The target is Group-specific protein, from Bacillales.

Target sequence: MDYVYHMVPKEMKRELLISLNEIKLLHPELYETYSKKYFNHPERASLLLKSIPKLNCLWNDVIFLLPLHPYYVYEALHSLGVSIKKDLVFYEIPTNKLIENKNAIYFYNKENYNGPAKDIPDEEVQIIDIISYQECSFLPSDTLAYFSVEHKKGVNFGMFAYIPHILSLGNINVKGVNKINWSVAPVKT

Starting minibinder: QRYDVKFKKESEDMMYAIISPEGSDDDDDILYVILPPAPFGFDEEYEKEVKEFLSDNFNVNFLDDD

Co-folded model of the target and the binder:
Amino acid sequence: MDYVYHMVPKEMKRELLISLNEIKLLHPELYETYSKKYFNHPERASLLLKSIPKLNCLWNDVIFLLPLHPYYVYEALHSLGVSIKKDLVFYEIPTNKLIENKNAIYFYNKENYNGPAKDIPDEEVQIIDIISYQECSFLPSDTLAYFSVEHKKGVNFGMFAYIPHILSLGNINVKGVNKINWSVAPVKT
Amino acid sequence: QRYDVKFKKESEDMMYAIISPEGSDDDDDILYVILPPAPFGFDEEYEKEVKEFLSDNFNVNFLDDD
């Protein structure tokens, strides 16, 4: 059984992961009232409206999932001396929770990344069969290099740059899903 | 129907919105929405973009984050 990972929102009382744009399906009255207003601003450079090739949807349509046990991120940050929380909690989501969704991998290669407002190249996205998915077992070298550079700047920074992400188009039910602490190494057996 | 929106930023990589009908005390009406990541973490400009998206597309009132 392979897993995908998502941070646990501390104040979320419902066990359902919903994307920003999915609220239009759950609350159509909310979306309908203001959708015309939004479509009149086409020149805005927007990460939320970035098209995802092959899935044929927007950045704000999908749930983003980590294909890597979060311990590998924790270990890299810890070894660099970055000040980090030891007790960040992640959902350890079995891939059978994503079967009803349309799923892809976003490779997030540094050499193909043109900034948050730029289109995603077709080669950066691949539709996947989530049942055939295999977890990554190492941190990308570009991610480690990014950590080193940003740590030297002395500011807060994101922890998942240049890590491939699983993109899931649909809601994800996390009821009864195991929760793990990222500072605890995965059990190989 | 107008909705109250409160943002929660728990890290540079985790931000979500808590959306509830204005004036409602019913916990079952509360919607929790996961915001898409900014590739290098959430910053003030990204948060402003999300607020603009919500106010442009929905009848919303933003609550102060304390």

The structures and effects described here are unverified predictions, computed rather than measured.

## Design 1

As a result of Y3→F, S11→K and Y32→K, predicted affinity fell sharply, and the starting binder remained the running best. On the binder's third strand, Y32 had lain across target M12, K13 and R14. Lysine kept M12 and hydrogen-bonded to nearby backbone, but gave up that broad coverage. F3 and K11 both gained contacts, though no mutation's share could be separated.

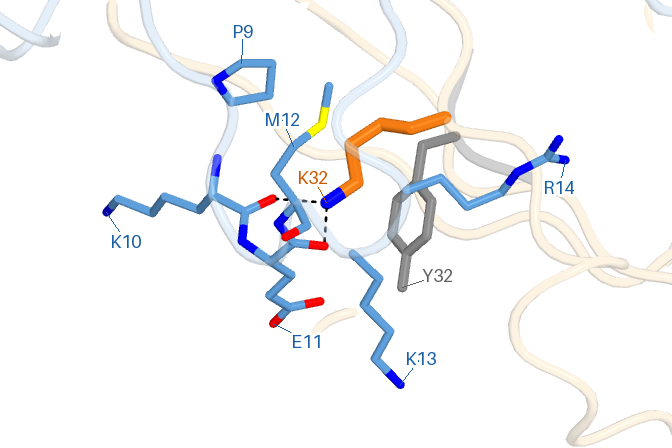
Y32→K beside target P9 through R14, with the old side chain gray, the new one orange and target residues blue. Throughout, dashed lines are the polar contacts of just the one model drawn; the discussion ignores those that don't recur across predictions.

## Design 2

With I30→L, I34→T and D56→S engineered in, the binder was a looser predicted partner. On the third strand, T34 preserved the backbone pairing with target I18 and L20, but the smaller, polar side chain lost target L17. In the helix, S56 gave up the salt bridge to target R44. L30's new contact with target K13 evidently did not compensate.

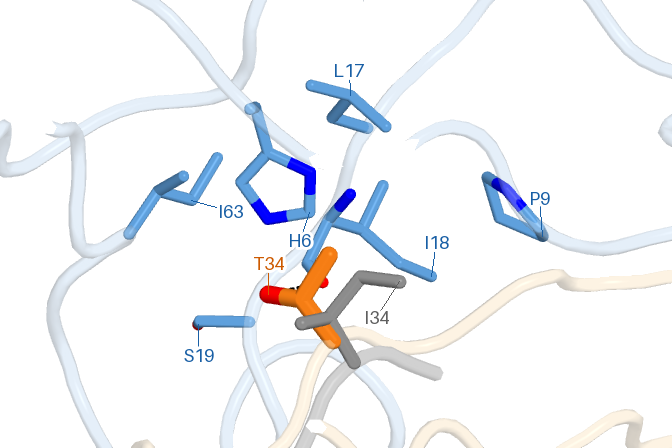
I34→T among target H6, P9, L17, I18, S19 and I63.

## Design 3

The binder carrying I34→H underperformed the running best in predicted binding. Histidine still touched target H6 and L17 and added P9, but its backbone hydrogen bond with target L20 disappeared. A flat, polar ring probably fitted this largely hydrophobic site less well, disturbing the strand pairing.

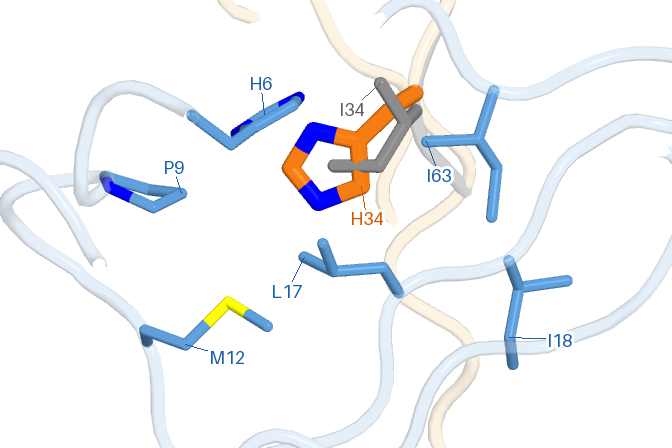
I34→H among target H6, P9, M12, L17, I18 and I63.

## Design 4

Given E10→D, P39→F and E49→F, the variant was expected to fall far short of the running best. It could not be placed reliably, so only the old contacts offered clues. Loop residue P39 had nestled against target Y108 and Y113, where phenylalanine may have been too bulky. Phenylalanine also could not reproduce E49's side-chain hydrogen bonds to target S46 and L47.

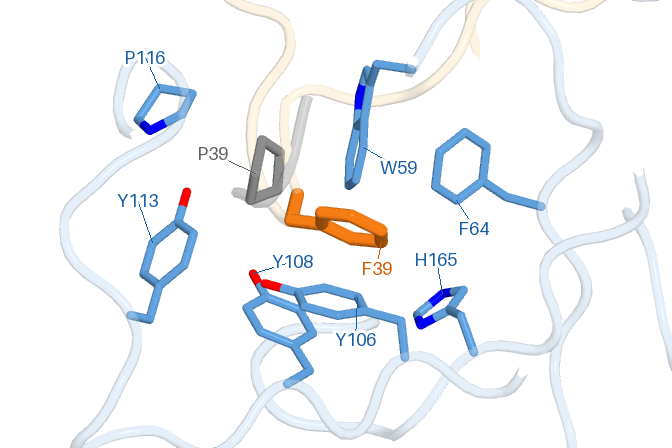
P39→F near target W59, F64, Y108, Y113 and P116.

## Design 5

When the binder took on L31→I, its predicted engagement was enhanced, and it became the running best. On the third strand, leucine had touched target L26, whereas isoleucine met target H27 and L30, and binder V33 gained target I18. Beta-branched residues favor strands, so isoleucine may have steadied this edge of the binder.

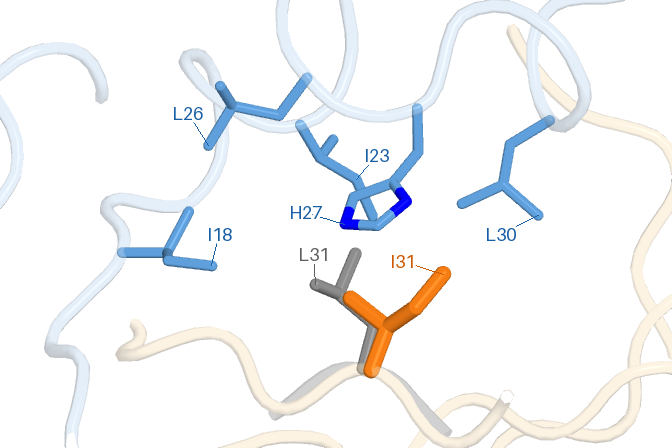
L31→I beside target I18, I23, L26, H27 and L30.

## Design 6

As a result of D13→M, I34→Q and D56→L, modelled affinity dropped steeply, and no dependable binding arrangement emerged. Methionine removed the carboxylate that had hydrogen-bonded to the backbone of target M159. Glutamine put a polar group where I34 had met target H6, L17 and I63. Either seemed a likelier cause than replacing D56, which lacked a stable contact in the running best.

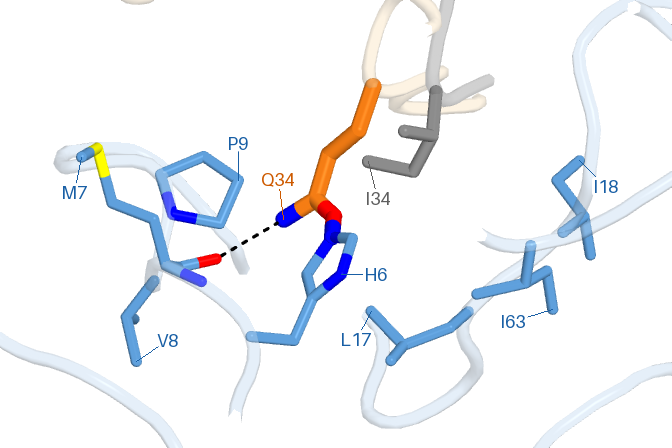
I34→Q near target H6, P9, L17, I18 and I63.

## Design 7

With P36→H built in, the target was predicted to find the binder a looser partner. Just past the third strand, proline had tucked against target L20, L48, W59 and N60. Histidine touched target H6 and F64 instead, and binder I34 lost its backbone bond with target L20. The site appeared to suit proline's compact, nonpolar ring.

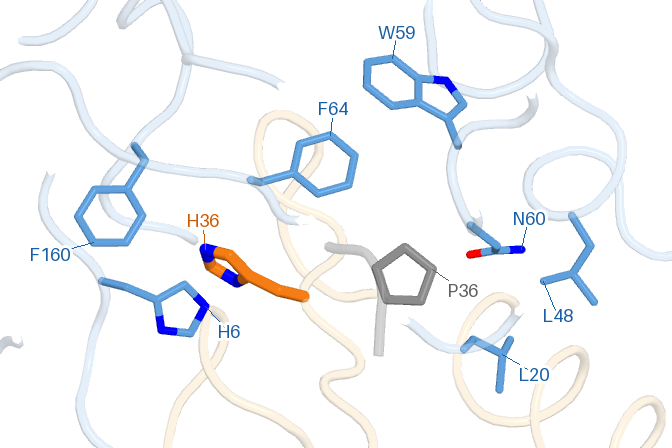
P36→H among target H6, L20, L48, W59, N60 and F64.

## Design 8

Carrying S11→D, I31→L and P36→G, the binder underperformed the running best in the prediction. D11 formed salt bridges with target K10 and K85, but glycine, having no side chain, abandoned proline's contacts around target W59. L31 touched target I18 and H27 while reversing the earlier favorable mutation. Both of those changes plausibly contributed.

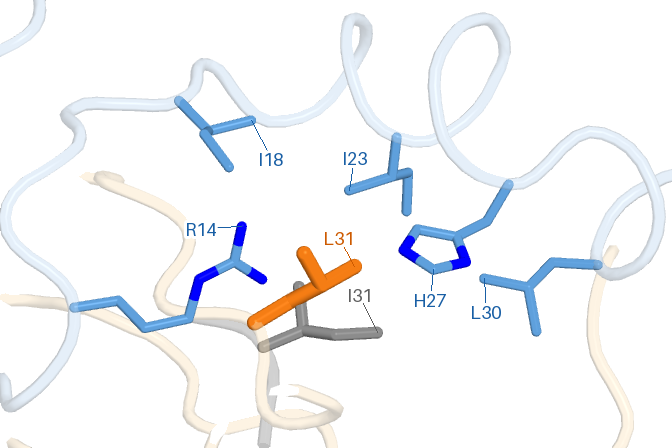
I31→L beside target R14, I18, I23, H27 and L30.

## Design 9

Given D27→E, the variant was expected to bind about as well as the running best, and the mutation was not kept. The longer loop residue retained the salt bridge to target K13 and added a hydrogen bond from its backbone to target R14. Either acid seemed adequate beside this basic patch.

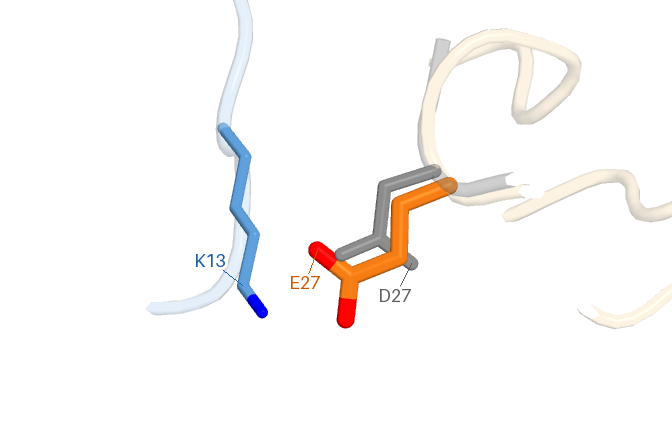
D27→E beside target K13.

## Design 10

Once the binder took on E12→Y, L35→I and P37→I, its modelled engagement was impaired. Y12 kept target N156 and F157 and added G158. In the loop after the third strand, I35 lost target L20, while I37 lost both target F64 and the backbone bond to target W59. The contacts alone did not identify which mutation mattered.

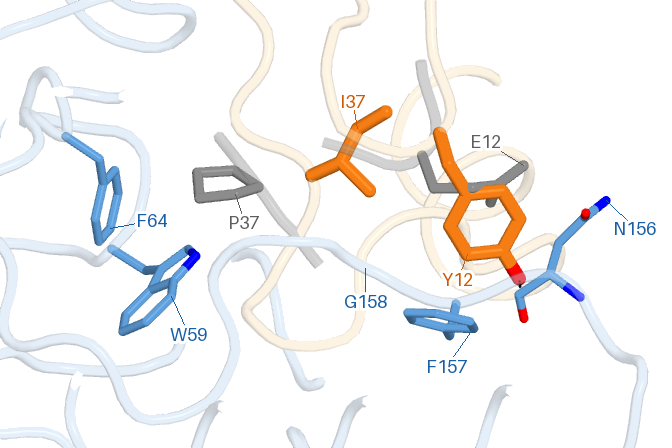
E12→Y and P37→I with target W59, F64, N156, F157 and G158.

## Design 11

As a result of Y32→F, F40→Y and E52→S, predicted affinity decreased. Loop residue F40 had sat among target Y113, Y146, A161 and Y162. Tyrosine kept only Y113, suggesting that its hydroxyl was poorly accommodated. F32 also shifted from target R14 toward P9 and E11, while position 52 made no lasting contact either way.

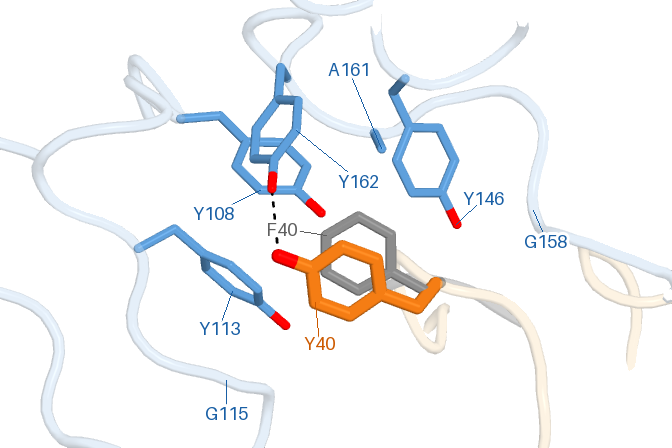
F40→Y near target Y108, Y113, Y146, G158, A161 and Y162.

## Design 12

Engineering in I18→R made the binder a looser partner in the prediction. This second-strand isoleucine had only grazed target E11, and arginine formed no lasting salt bridge there. Nearby, binder Y16 moved its hydrogen bond from the backbone of target E11 to that of M12. The cost may have been indirect, since the mutated residue had little contact to lose.

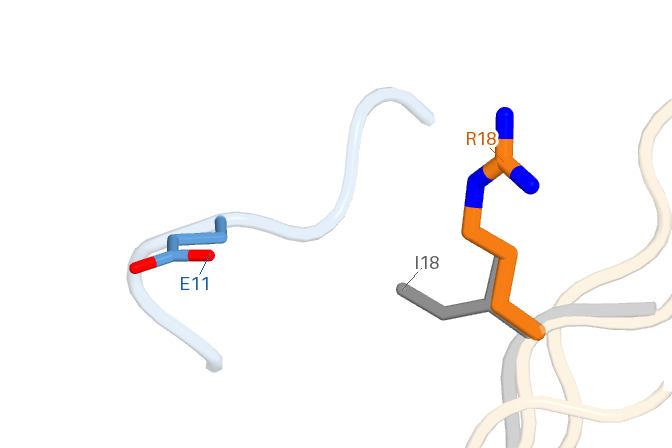
I18→R near target E11.

## Design 13

The binder carrying Y32→W, I34→V and G41→N underperformed the running best in modelled binding. Tryptophan preserved the coverage of target M12, K13 and R14, and N41 only brushed target L47. The shorter V34 lost target L17 and I63 along with the backbone bond to target L20, making it the most plausible cause.

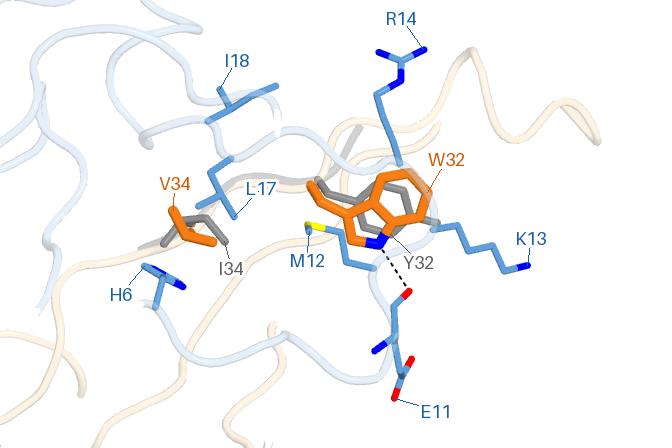
I34→V and Y32→W with target H6, M12, K13, R14, L17 and I18.

## Design 14

Given M14→S, I19→Q and L35→M, the variant was expected to bind far more weakly than the running best, and its placement was uncertain. On the second strand, M14 had covered target M7 and P9, and I19 had met target L30. Polar replacements probably sacrificed that hydrophobic contact, although the effect of replacing L35 beside target L20 could not be separated.

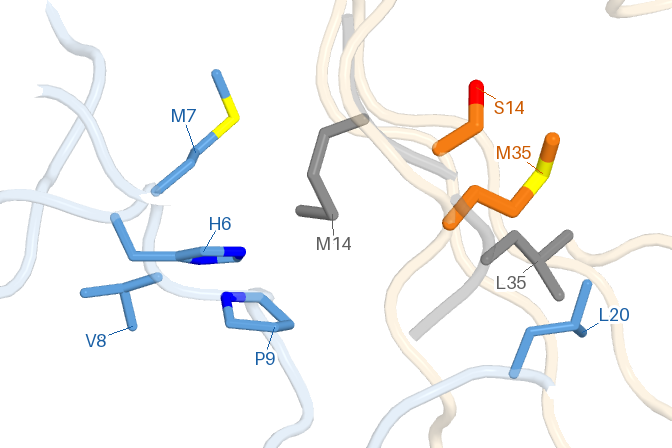
M14→S and L35→M near target H6, M7, V8, P9 and L20.

## Design 15

When the binder took on E10→D, E49→Q and F58→H, its predicted engagement was impaired and it shifted on the target. D10 kept target K10 but lost P9. In the helix, neutral Q49 lost the hydrogen bonds to target S46 and the backbone of L47 and L48, a site well suited to a carboxylate. H58 also left the largely hydrophobic patch around target I23, L30 and Y31.

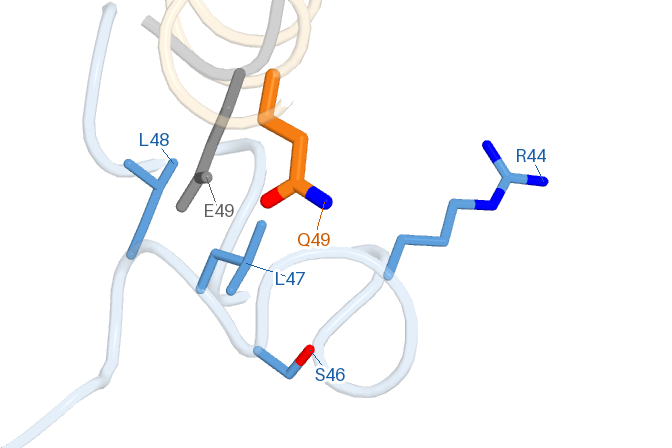
E49→Q beside target R44, S46, L47 and L48.

## Design 16

As a result of Y32→D, computed affinity decreased. Aspartate still touched target M12 and hydrogen-bonded to the backbone of K13 and R14, but it no longer lay against those basic residues or formed a salt bridge with them. The ring's broad surface apparently counted for more than a complementary charge.

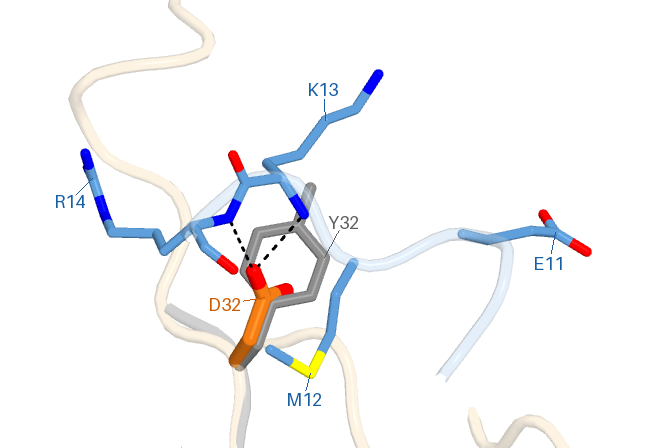
Y32→D beside target E11, M12, K13 and R14.

## Design 17

With P37→I engineered in, the binder was an essentially unchanged predicted partner, and the running best stood. Isoleucine lost the contact with target F64 and the backbone bond to target W59, but binder P36 took over both. That apparent compensation suggested P37→I alone had not caused the decline in design 10.

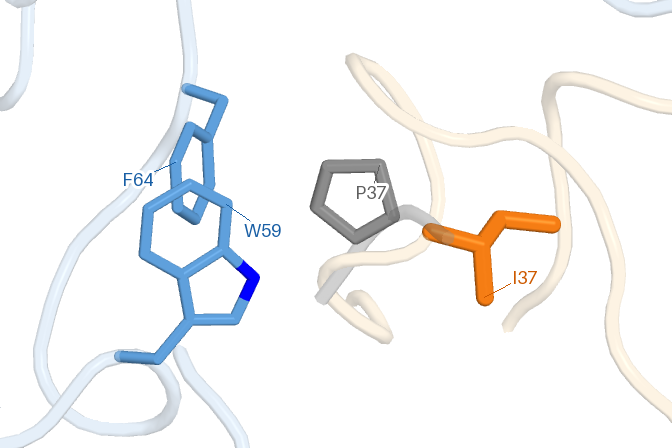
P37→I near target W59 and F64.

## Design 18

Carrying D27→E, L35→I and E52→Q, the binder outperformed the running best in predicted binding and replaced it. E27 traded the salt bridge with target K13 for a backbone bond to R14, I35 kept target L20, and Q52 only skimmed target R44. Binder P36 and P39 gained target F64 and W59, respectively, but weaker designs had done that too. With D27→E neutral alone, the contacts did not pin the gain on any one mutation.

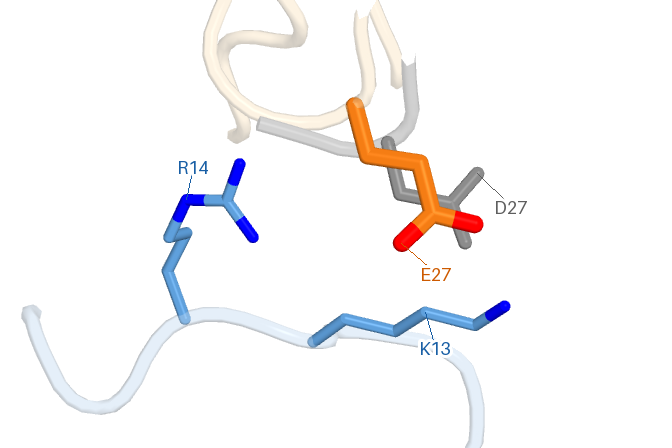
D27→E beside target K13 and R14.

## What the target wants

The best design overall was design 18, which combined D27→E, L31→I, L35→I and E52→Q and was predicted to bind far better than the start.

Final sequence: QRYDVKFKKESEDMMYAIISPEGSDDEDDIIYVIIPPAPFGFDEEYEKEVKQFLSDNFNVNFLDDD

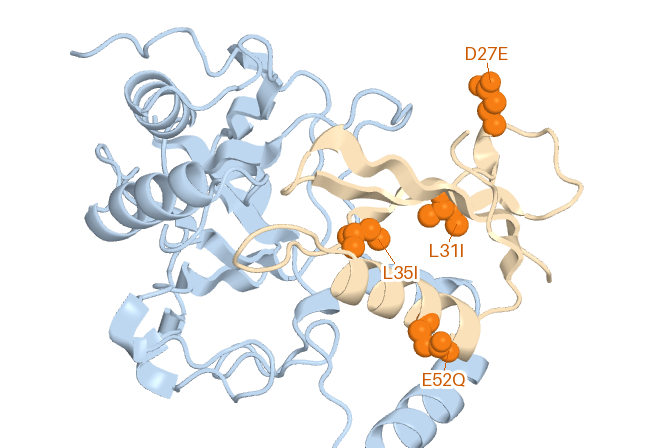
The whole final complex, with the target pale blue, the binder pale orange and side chains that differ from the start shown as orange spheres.

The predictions favored a binder strand paired with the backbone of target I18 and L20, with isoleucine at binder position 34 against target H6, L17 and I63. Along that strand they favored tyrosine at 32 over target M12 to R14, and isoleucine over leucine at 31, although I31 had no persistent contact in the final complex. In the following loop, they favored compact P36 against target L20, L48 and W59.

With less certainty, because these positions changed only in combinations, the predictions favored keeping binder P39 and F40 among the target's aromatic residues, hydrophobic M14 and F58, and acidic D13 and E49 for hydrogen bonds to the target backbone. Binder positions 27 and 37 tolerated the replacements tried.

The changes to avoid, on these predictions, were smaller or more polar residues at binder position 34, histidine or glycine at 36, short or flexible charged residues at 32, and arginine at 18. New polar contacts generally did not make up for lost hydrophobic fit or disturbed strand pairing.